Client: The target is the Activator of Hsp90 ATPase AHSA1-like N-terminal domain-containing protein from Pentapetalae, possibly just one domain of it.

Target sequence: MQELLVSVGSSEFSGGKAQIAEVSKCSGDAFLVTVRNKKRVGYTYELTMKIKGEWIVKEEKRMVKGHIDFPEFSFGELDGLQMQVRLSDEKDLSQQDKLQISQDLKLFRQPVHEKLLQFEQELKDR

Starting nanobody, numbered sequentially: QVQLQESGGGLEQAGDSLRLSCAASGLTRRRYPMGWFRQAPGKEREFVAYIRGITGRTYYTNSVKGRFTISRDNAKNTVYLQMNSLKPEDTAVYYCARYFRGFDGHGEEDVDYWGQGTQVTVSS

Predicted structure:
Amino acid sequence: MQELLVSVGSSEFSGGKAQIAEVSKCSGDAFLVTVRNKKRVGYTYELTMKIKGEWIVKEEKRMVKGHIDFPEFSFGELDGLQMQVRLSDEKDLSQQDKLQISQDLKLFRQPVHEKLLQFEQELKDR
Amino acid sequence: QVQLQESGGGLEQAGDSLRLSCAASGLTRRRYPMGWFRQAPGKEREFVAYIRGITGRTYYTNSVKGRFTISRDNAKNTVYLQMNSLKPEDTAVYYCARYFRGFDGHGEEDVDYWGQGTQVTVSS
């Protein structure tokens, strides 16, 4: 899963660009069990990824770091994937800039969701 | 250990409504799938309703669709079964169930903990 998620790579926005730098937390379990001679697959995980990027703030490029959290996701519930954004070193950013950067970073949800669907399918095919 | 305590059962007339509650003790902050089963006298226990832990998606057995609604209050660690338009064939002991996380089934084989049961009796 970690290699798959780092492969999401970078994204560009009208005001900046960012990339997934690393997976800093990936905790949980995947299961392959047999119940009444039927193979059943399941998982439940929590995930945190470090993000780094650059935004244009007051006509200057500003380096921004942060985290994207997926607090809990489980087999068959990926359509309810919840994502939270946390910015680092916010002291030099206005509230409006923080909101814009956070909204831009929320665009990572879809490519991460697509990779997680791929992971779920690969788990089913084992 | 988790303990599930049902409440709200009783004697009702056909056409009436009743709400069952299931309070869970010892829960973590994790959101488990939950459900309701029922067992009429002399019959096998059967699935009634199910709610997913994360999405809140619900499923019902056909005989209760449109009449029963499962819901949850995560702050109170409580799951409910609203039973409207009760029929005599709804008479049973109703059991609350907590499922293992991480699977998407809602059968008895997926249940981790059972409640003690609460009697619902519907007279014609």
């Amino acid at each position: 899963m970690q290699e798959l998620l780092v492969s999401v790579g970078s994204s560009e926005f009208s005001g900046g660009k960012a990339q997934i730098a690393e997976v800093s937390k990936c905790s949980g379990d995947a299961f392959l069990v047999t119940v009444r001679n039927k193979k059943r697959v399941g998982y439940t995980y929590e995930l945190t990824m470090k993000i780094k990027g650059e935004w244009i703030v007051k006509e200057e490029k500003r380096m921004v770091k942060g985290h994207i959290d997926f607090p809990e996701f489980s087999f068959g519930e990926l359509d309810g994937l919840q994502m939270q954004v946390r910015l680092s070193d916010e002291k030099d950013l206005s509230q409006q800039d923080k909101l814009q950067i956070s909204q831009d970073l929320k665009l990572f949800r879809q490519p991460v969701h697509e990779k997680l669907l791929q992971f779920e399918q690969e788990l089913k095919d084992r | 250990q988790v303990q599930l305590q049902e409440s709200g059962g009783g004697l009702e007339q056909a056409g009436d409504s009743l709400r069952l509650s299931c309070a869970a003790s010892g829960l973590t902050r994790r959101r488990y799938p939950m459900g309701w089963f029922r067992q009429a006298p002399g019959k096998e226990r059967e699935f009634v309703a199910y709610i997913r832990g994360i999405t809140g998606r619900t499923y019902y057995t056909n005989s209760v669709k449109g009449r029963f609604t499962i819901s949850r209050d995560n702050a109170k660690n409580t799951v409910y079964l609203q039973m409207n338009s009760l029929k005599p064939e709804d008479t049973a002991v109703y059991y609350c169930a907590r499922y293992f996380r991480g699977f998407d089934g809602h059968g008895e084989e997926d249940v981790d903990y059972w409640g003690q049961g609460t009697q619902v009796t519907v007279s014609s």

Consultant: All structures and outcomes here come from prediction, with no affinity measured.

Client: The first trial is R31Y in the binder's CDR1, where arginine only grazes target E72. What happens?

Consultant: Predicted affinity is lower than for the starting design, which remains the incumbent. The variant has no reliable pose, and so faint an original contact does little to explain why.

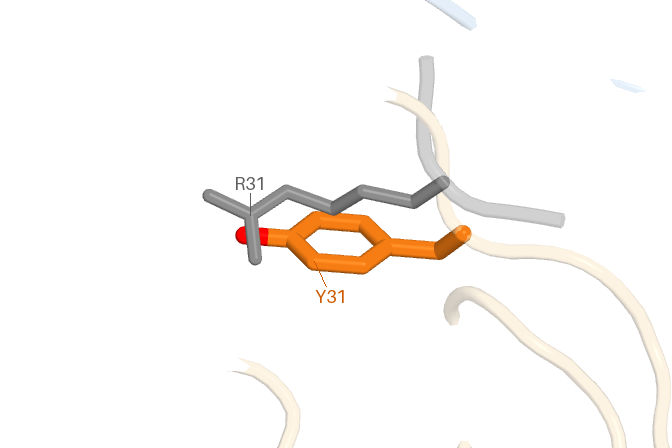
R31Y, with no target residue near enough to draw; close-ups show old side chains in gray, new ones in orange and target residues in blue. The close-ups each come from a single predicted structure, whose polar contacts are dashed; a bond that most other predictions lack is treated as absent in the text.

Client: What about G53P in CDR2 with R101K and G102Q in CDR3? G53 brushes target E77, R101 bonds to and packs against target T44 and forms a salt bridge with E72, and G102 shares a backbone hydrogen bond with target Y43.

Consultant: The set is predicted to be harmful, and its placement is uncertain. Replacing two glycines may restrict the loops, but no single mutation can be blamed.

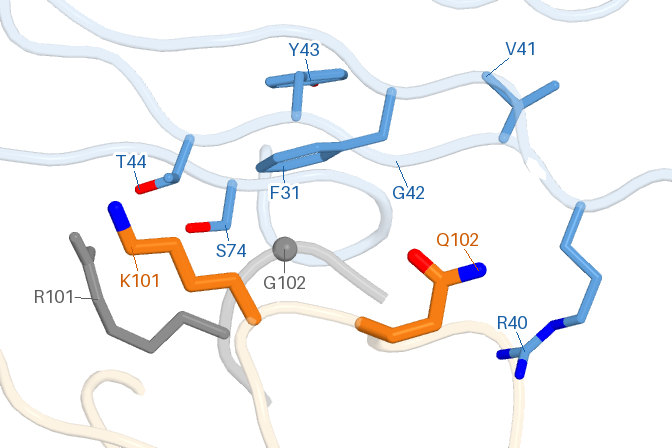
G102Q and R101K laid onto the incumbent's pose, near target F31, R40, V41, G42, Y43, T44 and S74.

Client: Next come F100L, R101P and D110Y in CDR3. F100 has no steady contact, R101 holds target T44 and E72, and D110 forms a salt bridge with target R40.

Consultant: This variant is superior by the score and becomes the incumbent. L100 packs against target F31, P101 against F31 and T44, and Y110 against V35 and R40, also hydrogen bonding to R40. Binder R30 and R31 gain contacts with target T44 and E72, respectively, while a few others disappear, including G102's backbone bond. Added nonpolar packing probably outweighs the lost CDR3 salt bridges, though the mutations share the credit.

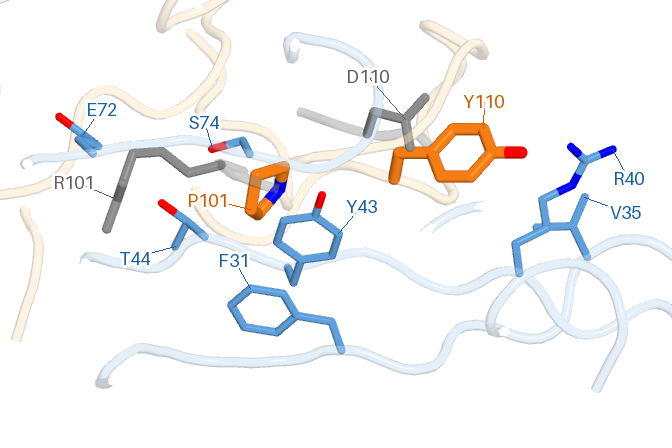
R101P and D110Y with target F31, V35, R40, Y43, T44, E72 and S74.

Client: How does R31Y fare now that binder R31 meets target E72 through packing, a salt bridge and a backbone hydrogen bond?

Consultant: Predicted affinity is much lower, with no dependable pose. Tyrosine has failed in both backgrounds, so its large ring may fit poorly here.

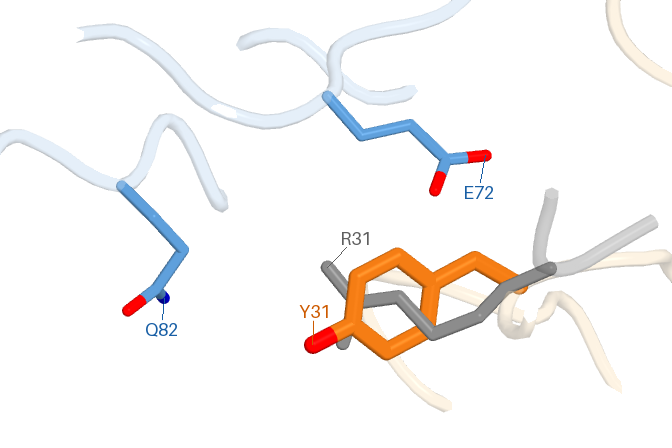
R31Y beside target E72 and Q82.

Client: Take T55S, L100F and P101I together. In CDR2, T55 packs and hydrogen bonds with target E77, while L100 rests on target F31 and P101 on F31 and T44.

Consultant: They are predicted to be very damaging, and the binder cannot be placed with confidence. Serine lacks threonine's methyl group and the other two mutations add bulk near target F31, but their effects cannot be separated.

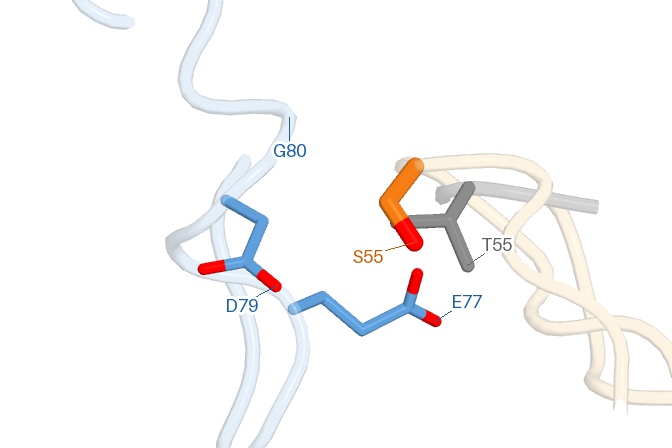
T55S near target E77, D79 and G80.

Client: And P101F alone, replacing the proline against target F31 and T44?

Consultant: It is far inferior by the score. No trustworthy pose emerges, but I suspect the loop needs proline's compact ring and constrained backbone.

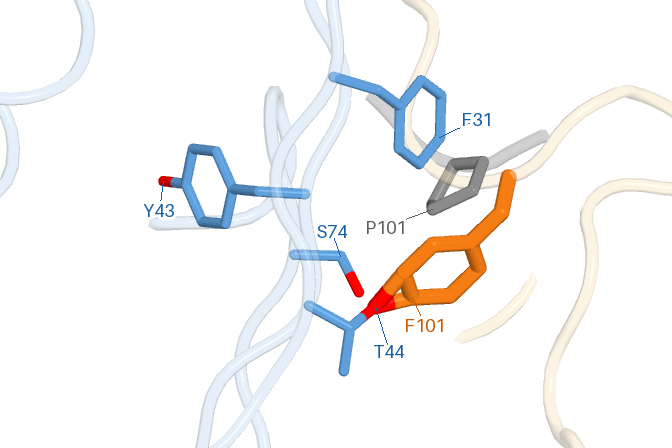
P101F with target F31, Y43, T44 and S74.

Client: What does G53R do, where the binder's glycine just skims target E77?

Consultant: It is predicted to be harmful, leaving the pose unresolved. Although acidic target residues lie nearby, this position may lack room for a long side chain.

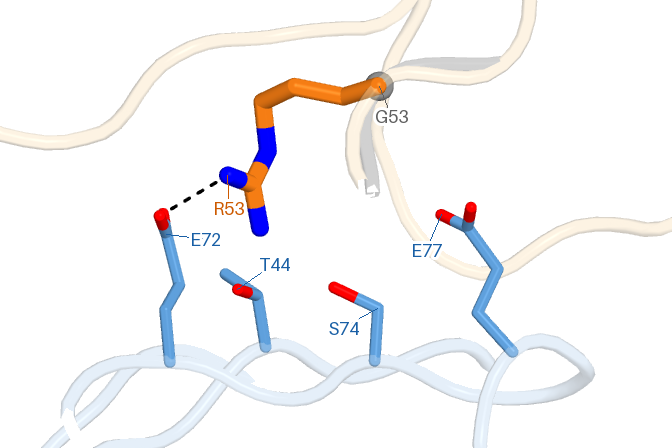
G53R near target T44, E72, S74 and E77.

Client: Now consider G53Y, I54H and L100M. G53 lightly touches target E77, I54 packs against target E72 and E77 with a backbone bond to the latter, and L100 contacts target F31.

Consultant: Predicted affinity is far lower, without a convincing pose. Every tested variant that replaces G53 fares worse, although here the other two mutations could also be responsible.

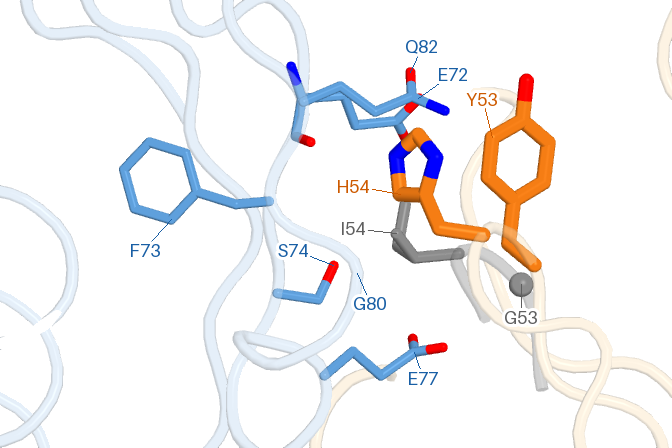
I54H and G53Y laid onto the incumbent's pose, with target E72, F73, S74, E77, G80 and Q82.

Client: G107D changes a CDR3 glycine with no lasting target contact. What is the result?

Consultant: It is predicted to be highly advantageous and joins the incumbent. D107 packs against target V35 and forms a salt bridge with R36. The likely benefit is a new, charge-matched contact that costs no existing ones.

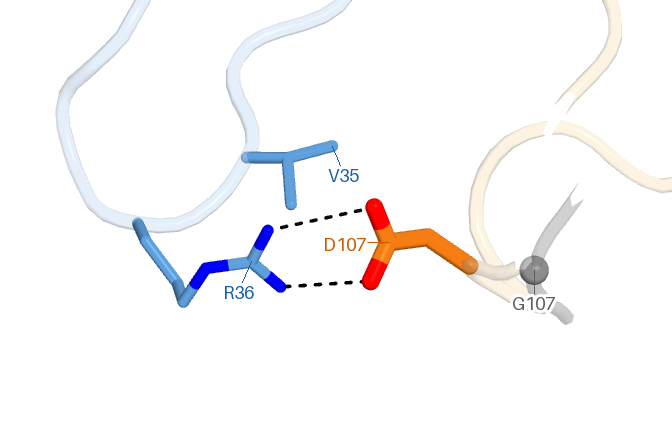
G107D beside target V35 and R36.

Client: How about P101L? In this incumbent, the proline packs against target F31.

Consultant: By the score, it is much inferior. Leucine packs against target T44 instead. Binder G102 regains its backbone bond to target Y43, and I54 and D104 regain packing. However, binder R30, D107 and Y110 lose packing against target T44, V35 and V33, respectively. As with phenylalanine, losing proline's constraint may reshape the loop.

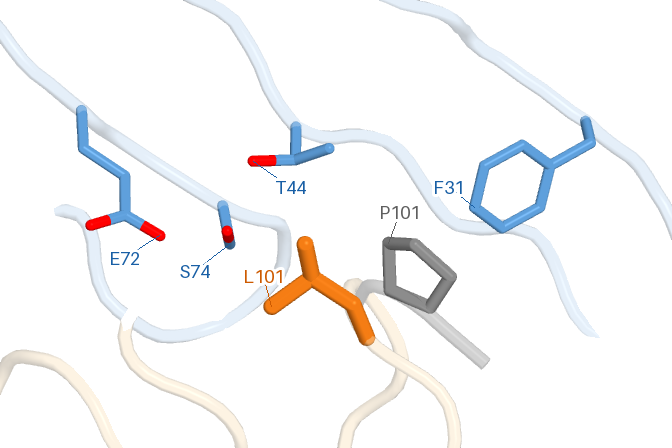
P101L with target F31, T44, E72 and S74.

Client: And F103L? This CDR3 phenylalanine lies across target F31, V33, R40, V41 and G42.

Consultant: The mutation is predicted to be very harmful. Leucine reaches only target F31 and R40, while binder D107 and Y110 lose their packing against target V35 and V33. A broad, flat ring seems necessary to cover these strands and support the neighboring contacts.

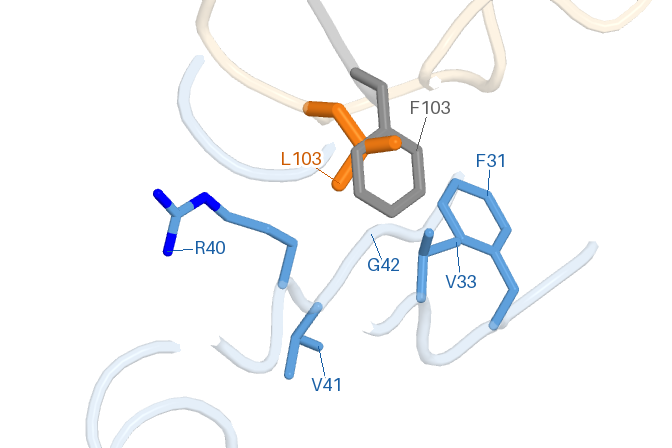
F103L with target F31, V33, R40, V41 and G42.

Client: What happens with G102I, where the binder's glycine lightly touches target V41 through T44, S74 and F75?

Consultant: Predicted affinity is lower. Isoleucine packs against target R40 and V41, and binder Y32 gains contacts with target D29, F31 and T44. But binder F103 leaves target F31 and V33, and binder R30 loses a salt bridge to target D29. The added side chain apparently displaces a more valuable neighbor.

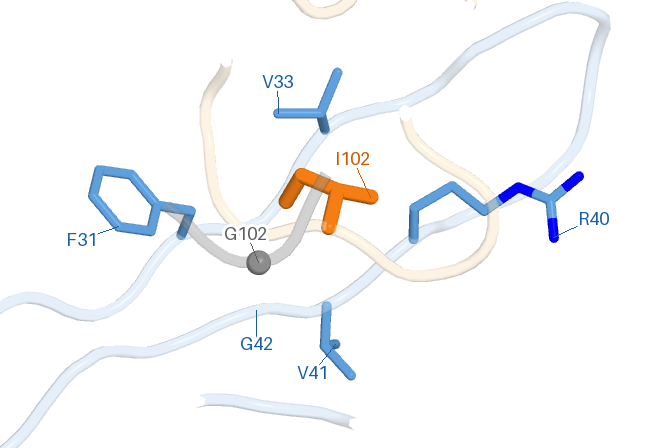
G102I, with the old binder laid onto the new pose, near target F31, V33, R40, V41 and G42.

Client: Another trial combines R29Y, F103V and Y110V. R29 in CDR1 grazes target E72, F103 covers the patch around target F31 and V33, and Y110 packs against target V33, V35 and R40, hydrogen bonding to R40.

Consultant: The combination is far inferior by the score and yields no credible pose. Shrinking two aromatics probably removes too much packing, consistent with F103L, though R29Y may contribute.

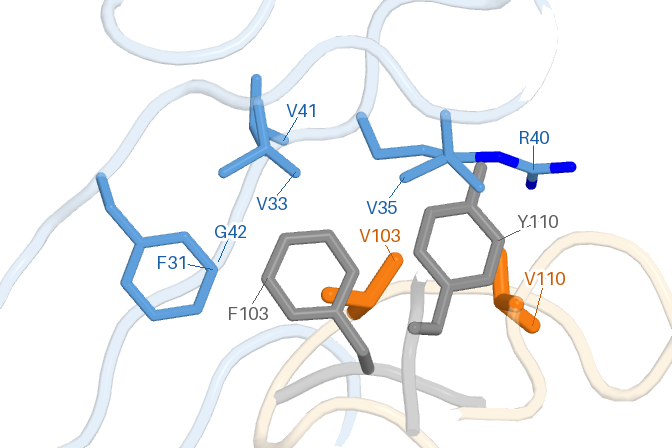
F103V and Y110V with target F31, V33, V35, R40, V41 and G42.

Client: What of R30N, G56T and D107G? R30 in CDR1 packs against target D29 and T44 and forms a salt bridge with D29. G56 in CDR2 brushes target E77, and D107 holds target V35 and R36.

Consultant: Together they are predicted to be severely damaging, and the binding geometry is unclear. They remove the charges behind two salt bridges. Undoing the helpful G107D is a likely cause, but perhaps not the only one.

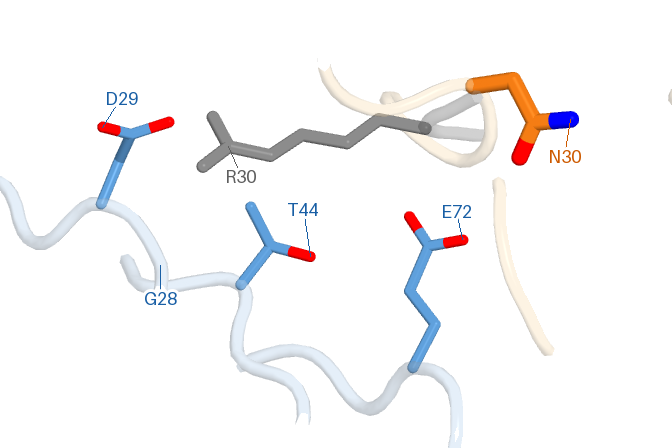
R30N near target G28, D29, T44 and E72.

Client: And R31H? The binder's arginine has packing, a backbone hydrogen bond and a salt bridge with target E72.

Consultant: Predicted affinity is higher, so this becomes the incumbent. Histidine keeps the packing and backbone bond and trades the salt bridge for a hydrogen bond to E72. Binder Y110 loses its hydrogen bond to target R40. A compact polar ring may fit better than arginine or tyrosine, though the contacts alone do not explain the gain.

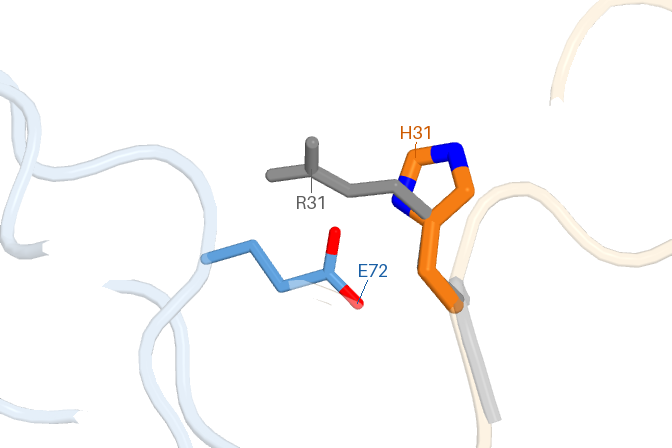
R31H beside target E72.

Client: How does G102R fare, given the glycine's faint contacts with target G42, Y43, S74 and F75?

Consultant: It is predicted to be strongly harmful. Arginine packs against target R40 and F75 and bonds to the V41 backbone, but brings its positive charge close to R40's. Binder P101 loses its backbone bond to target Y43, and F103 leaves target F31 and V33 while gaining F75 and G76. As with isoleucine, a side chain here seems to dislodge F103, and charge repulsion may add to the cost.

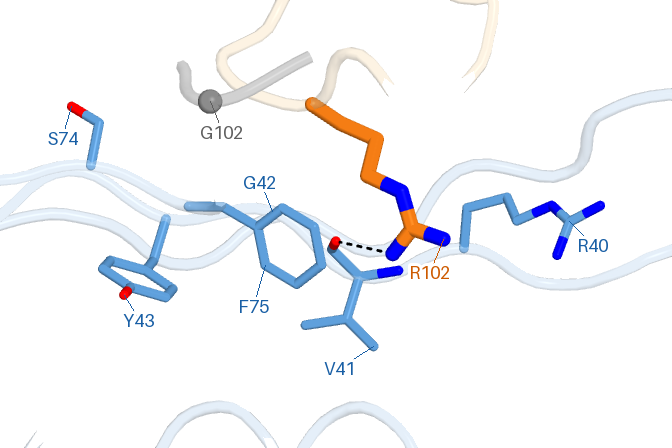
G102R with target R40, V41, G42, Y43, S74 and F75.

Client: Which design is best overall?

Consultant: The incumbent carrying R31H, F100L, R101P, G107D and D110Y. It is far superior to the start by the score, and its interface is predicted with confidence.

Final sequence: QVQLQESGGGLEQAGDSLRLSCAASGLTRRHYPMGWFRQAPGKEREFVAYIRGITGRTYYTNSVKGRFTISRDNAKNTVYLQMNSLKPEDTAVYYCARYLPGFDGHDEEYVDYWGQGTQVTVSS

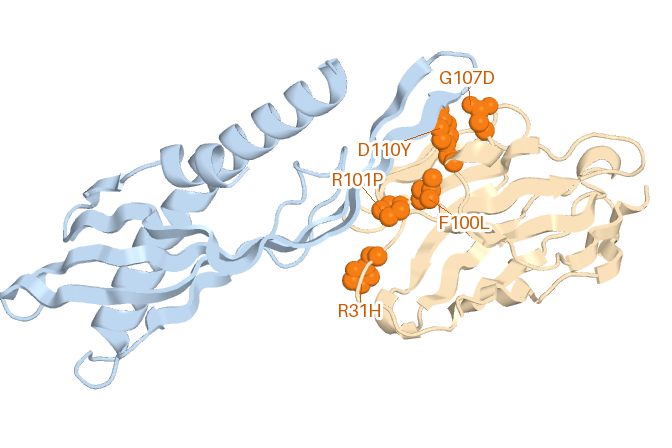
The whole final complex, with the target pale blue, the binder pale orange and side chains that differ from the start as orange spheres.

Client: So what does this target want from a binder?

Consultant: The predictions favor nonpolar CDR3 packing across the target's strands: leucine at binder position 100 and proline at 101 against target F31, an aromatic F103 spanning target F31, V33 and R40 through G42, and Y110 over target V33, V35 and R40. The individual evidence is strongest for P101 and F103.

Around that patch, they favor matched charges and hydrogen bonds. Binder D107 pairs with target R36 and D104 with target R40, while binder H31 bonds to target E72. In CDR2, R52, I54 and T55 gather around target E77 and R57 pairs with target D79, although none of those four is tested alone.

The predictions argue against replacing the binder's glycines at 53 and 102 with bulky residues, putting tyrosine at 31, swapping P101 for a larger hydrophobic residue, or shrinking F103. New contacts appear to be a poor trade when they pull binder F103 away from target F31 and V33.